The target was a phage tail assembly protein from Parasutterella.

Target sequence: MQLTVPVKFGEEEITELKFKKPSGRQIRETGFPFSLEAEGAMAMKAALCMKYISMCASIPMSVVEKLDPVDLVAASGEVCSFFGTREQDSSSTARSNS

Starting nanobody, numbered sequentially along the chain: QVQLQESGGGLVQAGGSLRLSCAASGTFSSDVIPGWYRQAPGKERELVAGIISADTTAYADSVKSRFTISRDNAKNTVYLQMNSLKPEDTAVYYCAAIDLLGGLKEYWGQGTQVTVSS

Modelled complex:
Amino acid sequence: MQLTVPVKFGEEEITELKFKKPSGRQIRETGFPFSLEAEGAMAMKAALCMKYISMCASIPMSVVEKLDPVDLVAASGEVCSFFGTREQDSSSTARSNS
Amino acid sequence: QVQLQESGGGLVQAGGSLRLSCAASGTFSSDVIPGWYRQAPGKERELVAGIISADTTAYADSVKSRFTISRDNAKNTVYLQMNSLKPEDTAVYYCAAIDLLGGLKEYWGQGTQVTVSS
């Protein structure tokens, strides 16, 4: 995942995050990065998503905390996608009558 | 459960070199973020060097090209080679590791004093 706003760790400028799938042990230790809401909706939990970003991209939380909000949401989506179904929902299928 | 122990600190004259070692009492798996930090009197603890994204080394600007972080996974040890030392490098140096398999648990050593005389 390319960052829209690079972040620094020391002098190193990070421009890209590379995610690995979380292990069962990491999931056991951390919990799922989302919750079921009262009406069955699923909501990302920001604090847990940030832990998964740190674990899956092998970067410290101090770096995750410096991510631009747009990049943080995108990275949260990337880590949550490891828990999603592989069924295609023809991406961008939202259609309205005009 | 992982314990970190630093060694190799001491007194050295400016321009000299030291090699710090950080031994772990558990397995340093490839699933950790190791790093060296330092704290001078009256200052906040600051990053000196770290290994992120599995194999990317990062350094504070003040130590770039003079210090080198490395690790030996077979010996469960992380090193900091410090060359061309300056009086401003005087600090307590801490080894740290973030356990990516253990919920981002942070392990810190007790620190080792490095003193650089002019």

All structures and mutation effects described here were predicted computationally, not measured.

## Variant 1: Leu100→Thr

Leu100, in the binder's CDR3 loop, rested against target Ser58 and made a backbone hydrogen bond to target Gln26. Replacing it with threonine decreased predicted affinity, so the starting design remained the running best.

Thr100 kept the hydrogen bond but leaned on target Met55 instead of Ser58, and binder Leu101 lost its packing against target Arg25. The shorter, more polar side chain probably seated the loop less well.

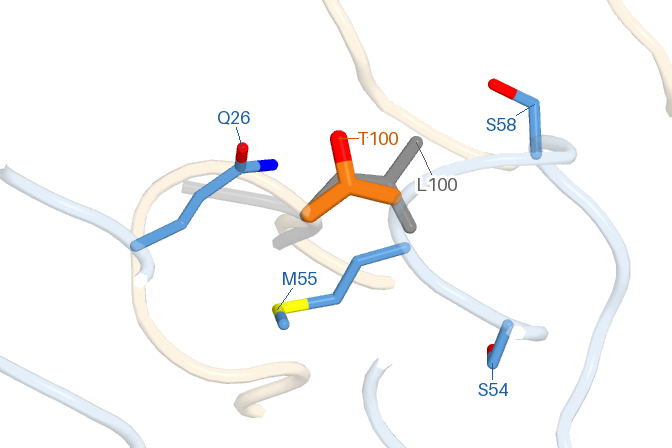
Leu100→Thr, with the old side chain in gray, the new one in orange, and target Gln26, Ser54, Met55 and Ser58 in blue. These views use one predicted model apiece and draw its polar contacts as dashes; the text goes by what most predictions agree on, which may be fewer bonds.

## Variant 2: Thr56→Gln

In the binder's CDR2, Thr56 lay against target Glu12. With glutamine in its place, predicted affinity decreased. The variant could not be placed reliably on the target, so no new contacts could explain the result. A compact threonine may suit this spot better than a long, flexible amide.

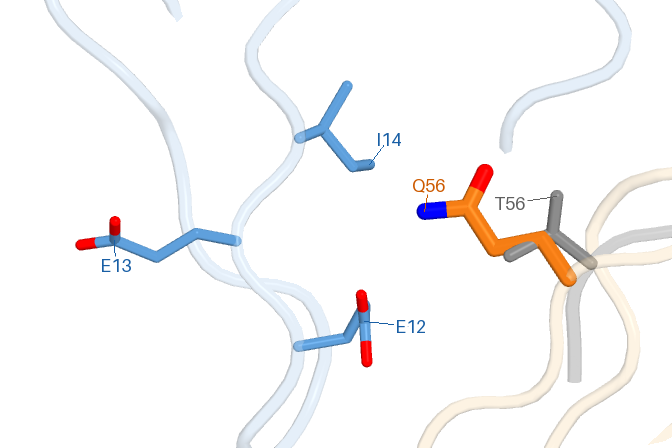
Thr56→Gln beside target Glu12, Glu13 and Ile14.

## Variant 3: Leu100→Asp

Aspartate was tried in place of binder Leu100, which contacted target Gln26 and Ser58. Predicted affinity decreased sharply, and the mutation was discarded. No trustworthy binding geometry emerged. Taking a carboxylate out of water is costly, which may be why aspartate fared even worse than the neutral threonine.

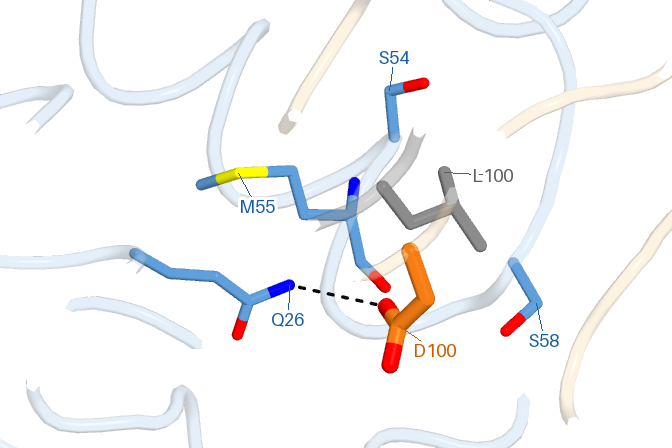
Leu100→Asp with target Gln26, Ser54, Met55 and Ser58.

## Variant 4: Ser53→Thr

The backbone of binder Ser53, in CDR2, was hydrogen-bonded to the backbone of target Ser58. Mutation to threonine added a methyl group and produced a large decrease in predicted affinity.

The binder's placement became uncertain. Backbone pairing requires two chains to approach closely, and a side chain branched at its β-carbon may have crowded that approach or altered the loop's shape.

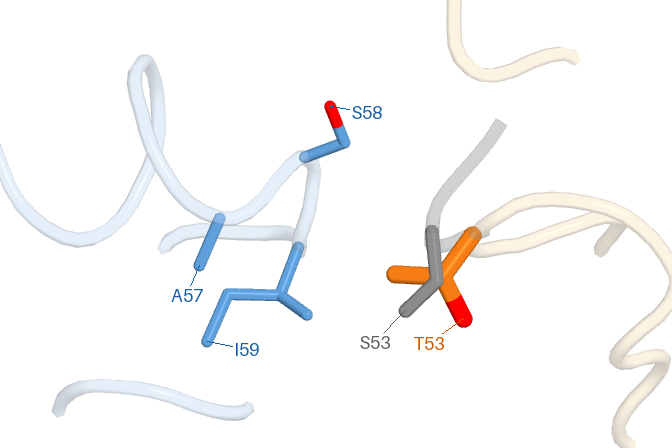
Ser53→Thr next to target Ala57, Ser58 and Ile59.

## Variant 5: Thr57→Arg

Binder Thr57, a CDR2 residue that only grazed target Glu12, was changed to arginine. Predicted affinity increased, and this variant became the running best, with Arg57 carried forward.

Arg57 also made only glancing contact with target Glu12, while binder Lys64 lost its salt bridge to target Glu11. The contacts therefore did not explain the gain. One possibility is longer-range attraction between the added positive charge and these acidic target residues.

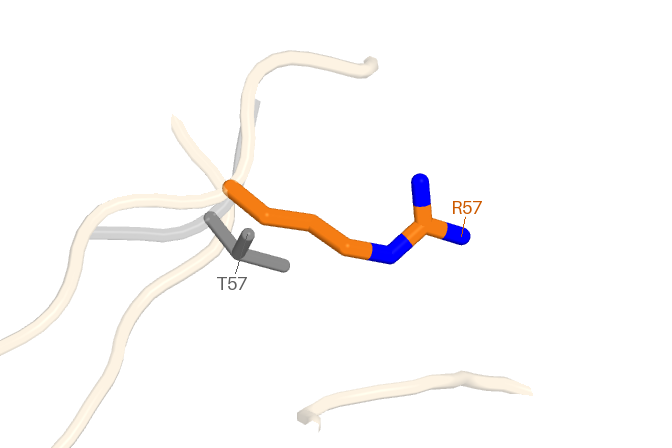
Thr57→Arg, with no target residue near enough to be drawn.

## Variant 6: Leu100→Thr

Threonine was tested again at binder position 100, now in the design carrying Arg57, where leucine still contacted target Gln26 and Ser58. This time the decrease in predicted affinity was large, and the modelled complex was too uncertain to interpret. The same direction of change in both backgrounds suggested that leucine's nonpolar bulk mattered.

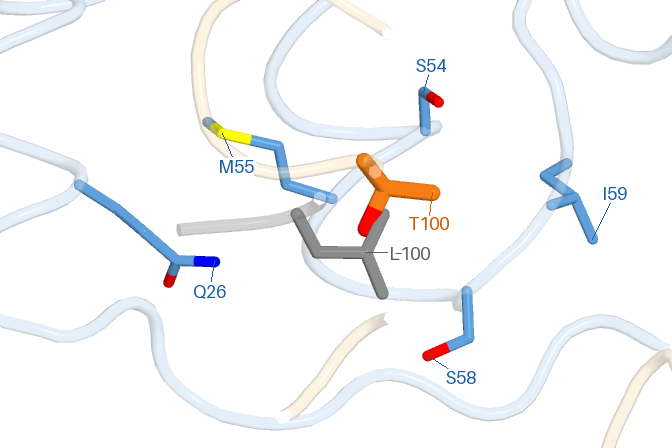
Leu100→Thr among target Gln26, Ser54, Met55, Ser58 and Ile59.

## Variant 7: Leu101→Trp

Leu101 of the binder's CDR3 sat against Arg25 and Gln26 on a target helix. Exchanging it for tryptophan decreased predicted affinity steeply. The variant had no dependable bound arrangement, plausibly because the large, rigid indole ring could not fit between loop and helix.

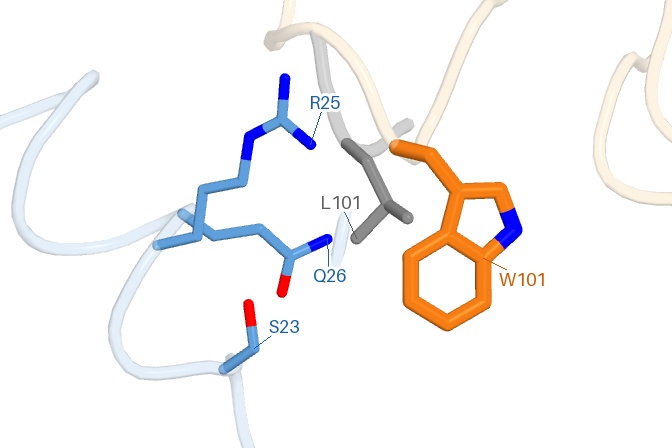
Leu101→Trp near target Ser23, Arg25 and Gln26.

## Variant 8: Gly50→Asp

Binder Gly50, in CDR2, made faint contact with target Phe9, which was also covered by binder Leu47, Ile52 and Ala58. When aspartate replaced the glycine, predicted affinity decreased greatly.

The prediction did not settle on a reliable complex. Aspartate would have brought both bulk and charge into a hydrophobic cluster, and either could have disrupted it.

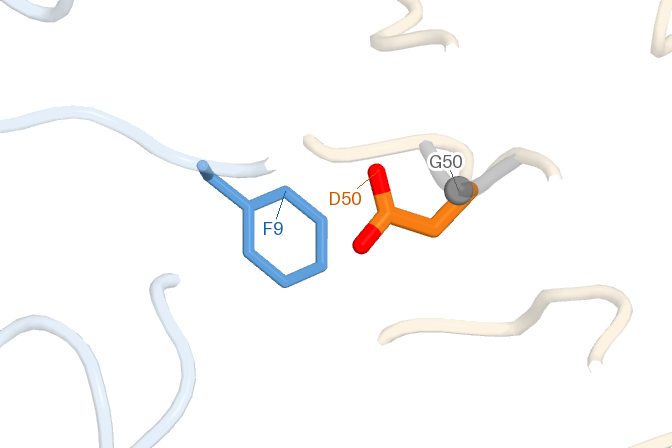
Gly50→Asp and target Phe9, with the variant superimposed on the earlier design's pose.

## Variant 9: Ile52→Trp

Tryptophan was introduced at binder Ile52, a CDR2 residue nestled among target Phe9, Ile14 and Pro60. A large decrease in predicted affinity followed, and the new contacts could not be assigned with confidence. Both side chains are hydrophobic, so the likely problem was size and shape: tryptophan may have overfilled a space that isoleucine already fitted.

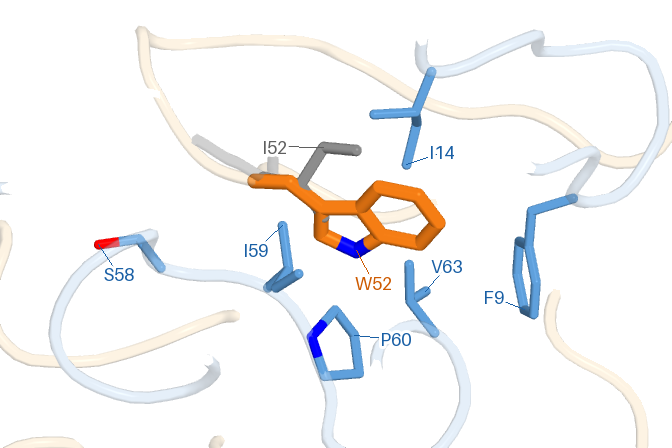
Ile52→Trp surrounded by target Phe9, Ile14, Ser58, Ile59, Pro60 and Val63.

## Variant 10: Leu101→Phe

Binder Leu101, still lying against target Arg25 and Gln26, was next changed to phenylalanine. Predicted affinity decreased sharply, leaving the Thr57→Arg design as the running best. As with tryptophan, the binder's position was unresolved. Together, the two results suggested that there was little room here for an aromatic ring.

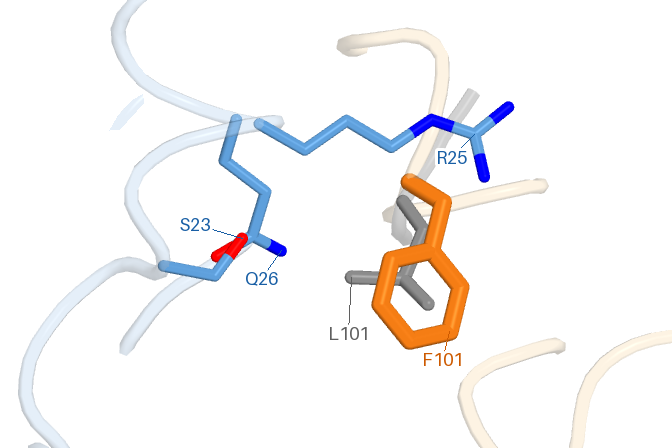
Leu101→Phe alongside target Ser23, Arg25 and Gln26.

## Variant 11: Leu101→Gly

Mutating binder Leu101 to glycine removed the side chain at the position that met target Arg25 and Gln26. Predicted affinity increased, and the running best became Thr57→Arg + Leu101→Gly.

Gly101 merely brushed target Gln26, Glu29 and Met55, but contacts appeared elsewhere. Binder Asp31 formed a salt bridge with target Lys20, binder Leu100 gained packing against target Met55, and the backbone of binder Gly102 hydrogen-bonded to target Glu29. Glycine's small size and flexibility probably let CDR3 settle more closely, consistent with the poor showing of the aromatic residues. A side chain can touch the target and still keep its neighbours from making better contacts.

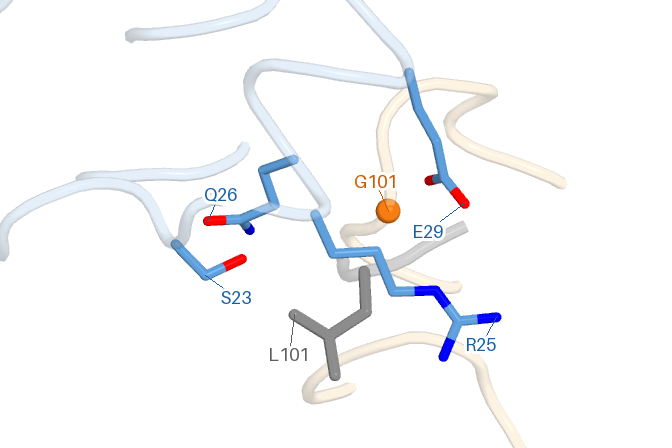
Leu101→Gly with target Ser23, Arg25, Gln26 and Glu29.

## Variant 12: Gly102→Ser

Serine replaced binder Gly102, the CDR3 residue whose backbone now bonded to target Glu29. The result was a steep decrease in predicted affinity.

Ser102 lost the hydrogen bond and kept only marginal contact with target Glu29. Glycine can adopt backbone angles that are unfavorable for other residues, and the bond may have depended on such a conformation.

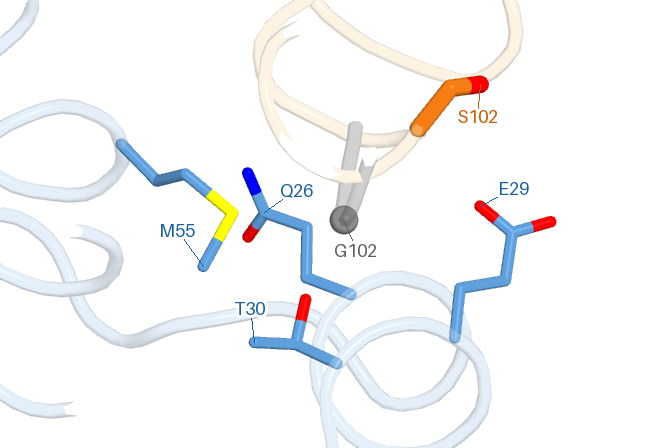
Gly102→Ser near target Gln26, Glu29, Thr30 and Met55.

## Variant 13: Ser29→His

Ser29, in the binder's CDR1, lay just within reach of target Arg25 and Glu29. Histidine at this position decreased predicted affinity and was not kept.

His29 found no consistent partner on the target. In the binder's CDR3, Leu100 lost its packing against target Met55, as did Leu104 against target Met61. The larger residue may have shifted the binder slightly, though the link to those losses was unclear.

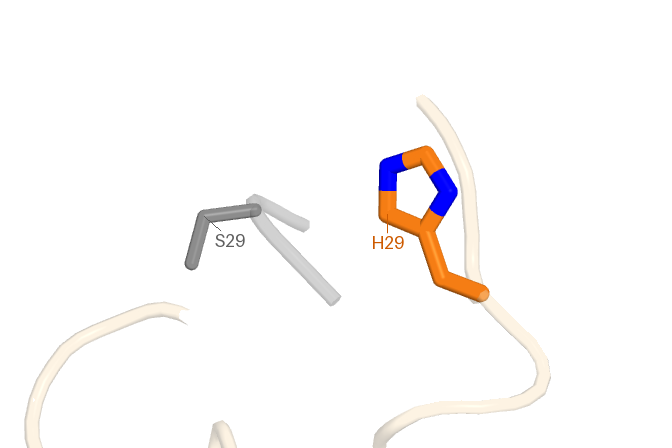
Ser29→His, with the old binder superimposed on the new pose and no target residue close enough to be drawn.

## Variant 14: Gly102→Ile

Binder Gly102, with its backbone hydrogen bond to target Glu29, was changed to isoleucine. Predicted affinity decreased by a wide margin.

Ile102 only skimmed target Arg25 and Glu29, and the hydrogen bond was gone. Packing was also lost between binder Ile98 and target Pro60, and between binder Leu100 and target Met55. Since a small polar residue and a larger hydrophobic one both did badly, this position probably depended on having no side chain.

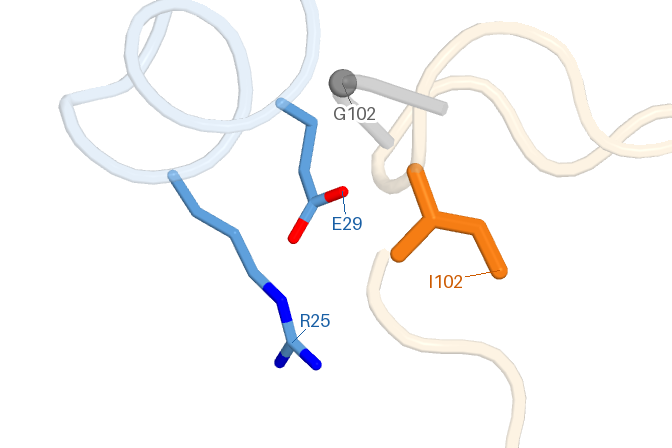
Gly102→Ile beside target Arg25 and Glu29, with the old binder overlaid on the new pose.

## Variant 15: Leu100→Ala

In the running best, binder Leu100 rested on target Met55 and Ser58 while its backbone bonded to target Gln26. Trimming it to alanine greatly decreased predicted affinity.

No reliable pose was obtained. Alanine adds neither charge nor polarity, so this result, alongside those for threonine and aspartate, pointed to a need for leucine's reach and hydrophobic surface.

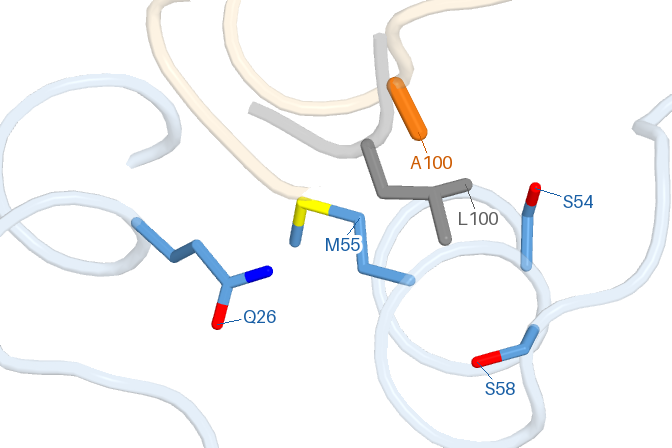
Leu100→Ala with target Gln26, Ser54, Met55 and Ser58, the variant overlaid on the earlier design's pose.

## Variant 16: Ala54→Phe

Ala54, in the binder's CDR2, scarcely contacted target Ser58. With phenylalanine there, predicted affinity increased, and Phe54 joined Arg57 and Gly101 in the running best.

Phe54 lay against target Lys18, Lys20, Ala57 and Ser58 and made a backbone hydrogen bond to that serine. These gains apparently outweighed the lost packing between binder Leu104 and target Met61. Lysine is charged only at its tip, and the hydrocarbon stems of the two target lysines probably offered the ring a suitable nonpolar surface.

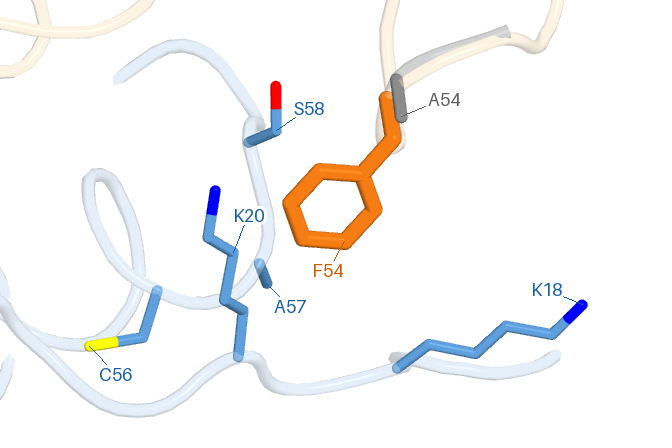
Ala54→Phe among target Lys18, Lys20, Cys56, Ala57 and Ser58.

## Variant 17: Ile52→Thr

Binder Ile52, in contact with target Phe9, Ile14 and Pro60, was mutated to threonine, which is similarly branched but smaller and more polar. Predicted affinity decreased sharply.

Of those partners, Thr52 retained only Phe9. Binder Phe54 also lost its packing against target Ala57 and Ser58, along with its hydrogen bond, and a new salt bridge from binder Lys64 to target Glu12 did not compensate. With tryptophan seemingly too large and threonine too small or polar, isoleucine appeared to be a close fit that also steadied the rest of CDR2.

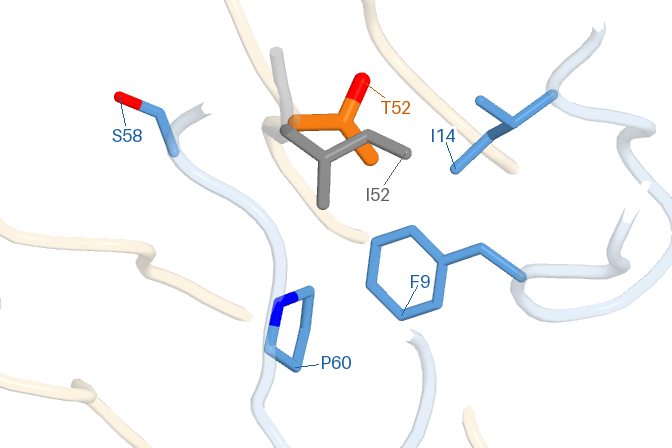
Ile52→Thr with target Phe9, Ile14, Ser58 and Pro60.

## Variant 18: Phe54→Ser

Serine was substituted for binder Phe54, which spanned target Lys18, Lys20, Ala57 and Ser58. Predicted affinity decreased, so phenylalanine stayed.

Ser54 hydrogen-bonded to target Lys20, and binder Leu104 gained packing against target Met55, but the ring's contacts and the backbone bond to target Ser58 disappeared. Like alanine, serine was probably too small to make use of this surface.

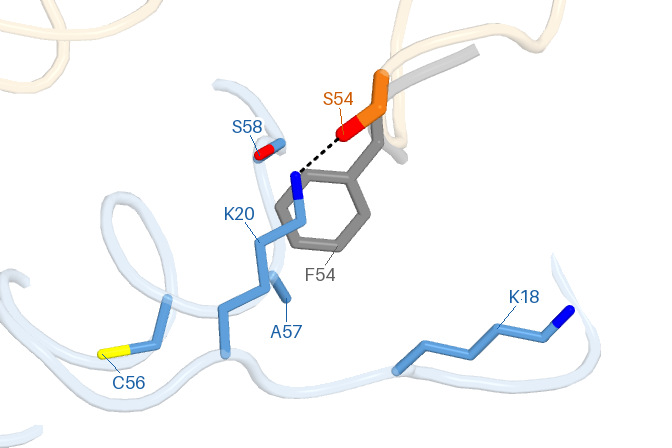
Phe54→Ser near target Lys18, Lys20, Cys56, Ala57 and Ser58.

## The final design

The best design overall was variant 16, carrying Ala54→Phe + Thr57→Arg + Leu101→Gly. Its predicted affinity was greatly increased over that of the starting nanobody, and its interface was modelled with confidence.

Final sequence: QVQLQESGGGLVQAGGSLRLSCAASGTFSSDVIPGWYRQAPGKERELVAGIISFDTRAYADSVKSRFTISRDNAKNTVYLQMNSLKPEDTAVYYCAAIDLGGGLKEYWGQGTQVTVSS

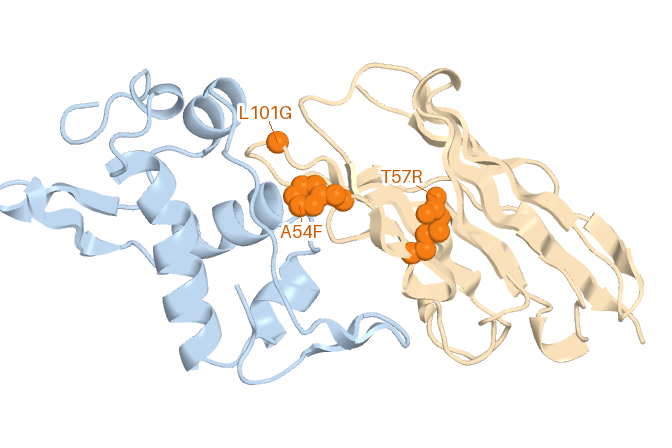
The whole final complex, with the target in pale blue, the binder in pale orange and the side chains that differ from the start as orange spheres.

## What this target wants from a binder

The predictions favored a closely fitted hydrophobic core around target Phe9, Ile14 and Pro60. Binder Ile52 reached across this patch, supported by binder Leu47 and Ala58 on the phenylalanine and by binder Ile33 and Ile98 on the proline. Binder position 52 did best with a medium-sized aliphatic side chain, and position 50 with glycine rather than aspartate.

Beside the core, the backbones of binder Ser53 and Tyr59 paired with those of target Ser58 and Glu11, respectively. Along the binder's CDR2, the predictions favored an unbranched serine at 53, an aromatic ring at 54 to cover target Lys18 and Lys20, and a compact threonine at 56. Arginine was preferred at binder position 57, though no contact showed why. In CDR1, binder Ser30 hydrogen-bonded to target Gln26 and binder Asp31 formed a salt bridge with target Lys20, but neither was tested by mutation.

Against the target's helices, the favored CDR3 had leucine at 100, resting on target Met55 and Ser58, followed by glycines at 101 and 102. This stretch offered backbone hydrogen bonds to target Gln26 and Glu29, while binder Leu104 lay against target Lys51 and Ser54.

The binder changes that the predictions most disfavored were aromatic bulk at 52 or 101, shorter or more polar residues at 52 or 100, aspartate at 50, branching at 53, and either of the side chains tried at 102. Histidine at 29, serine at 54 and glutamine at 56 carried smaller predicted costs.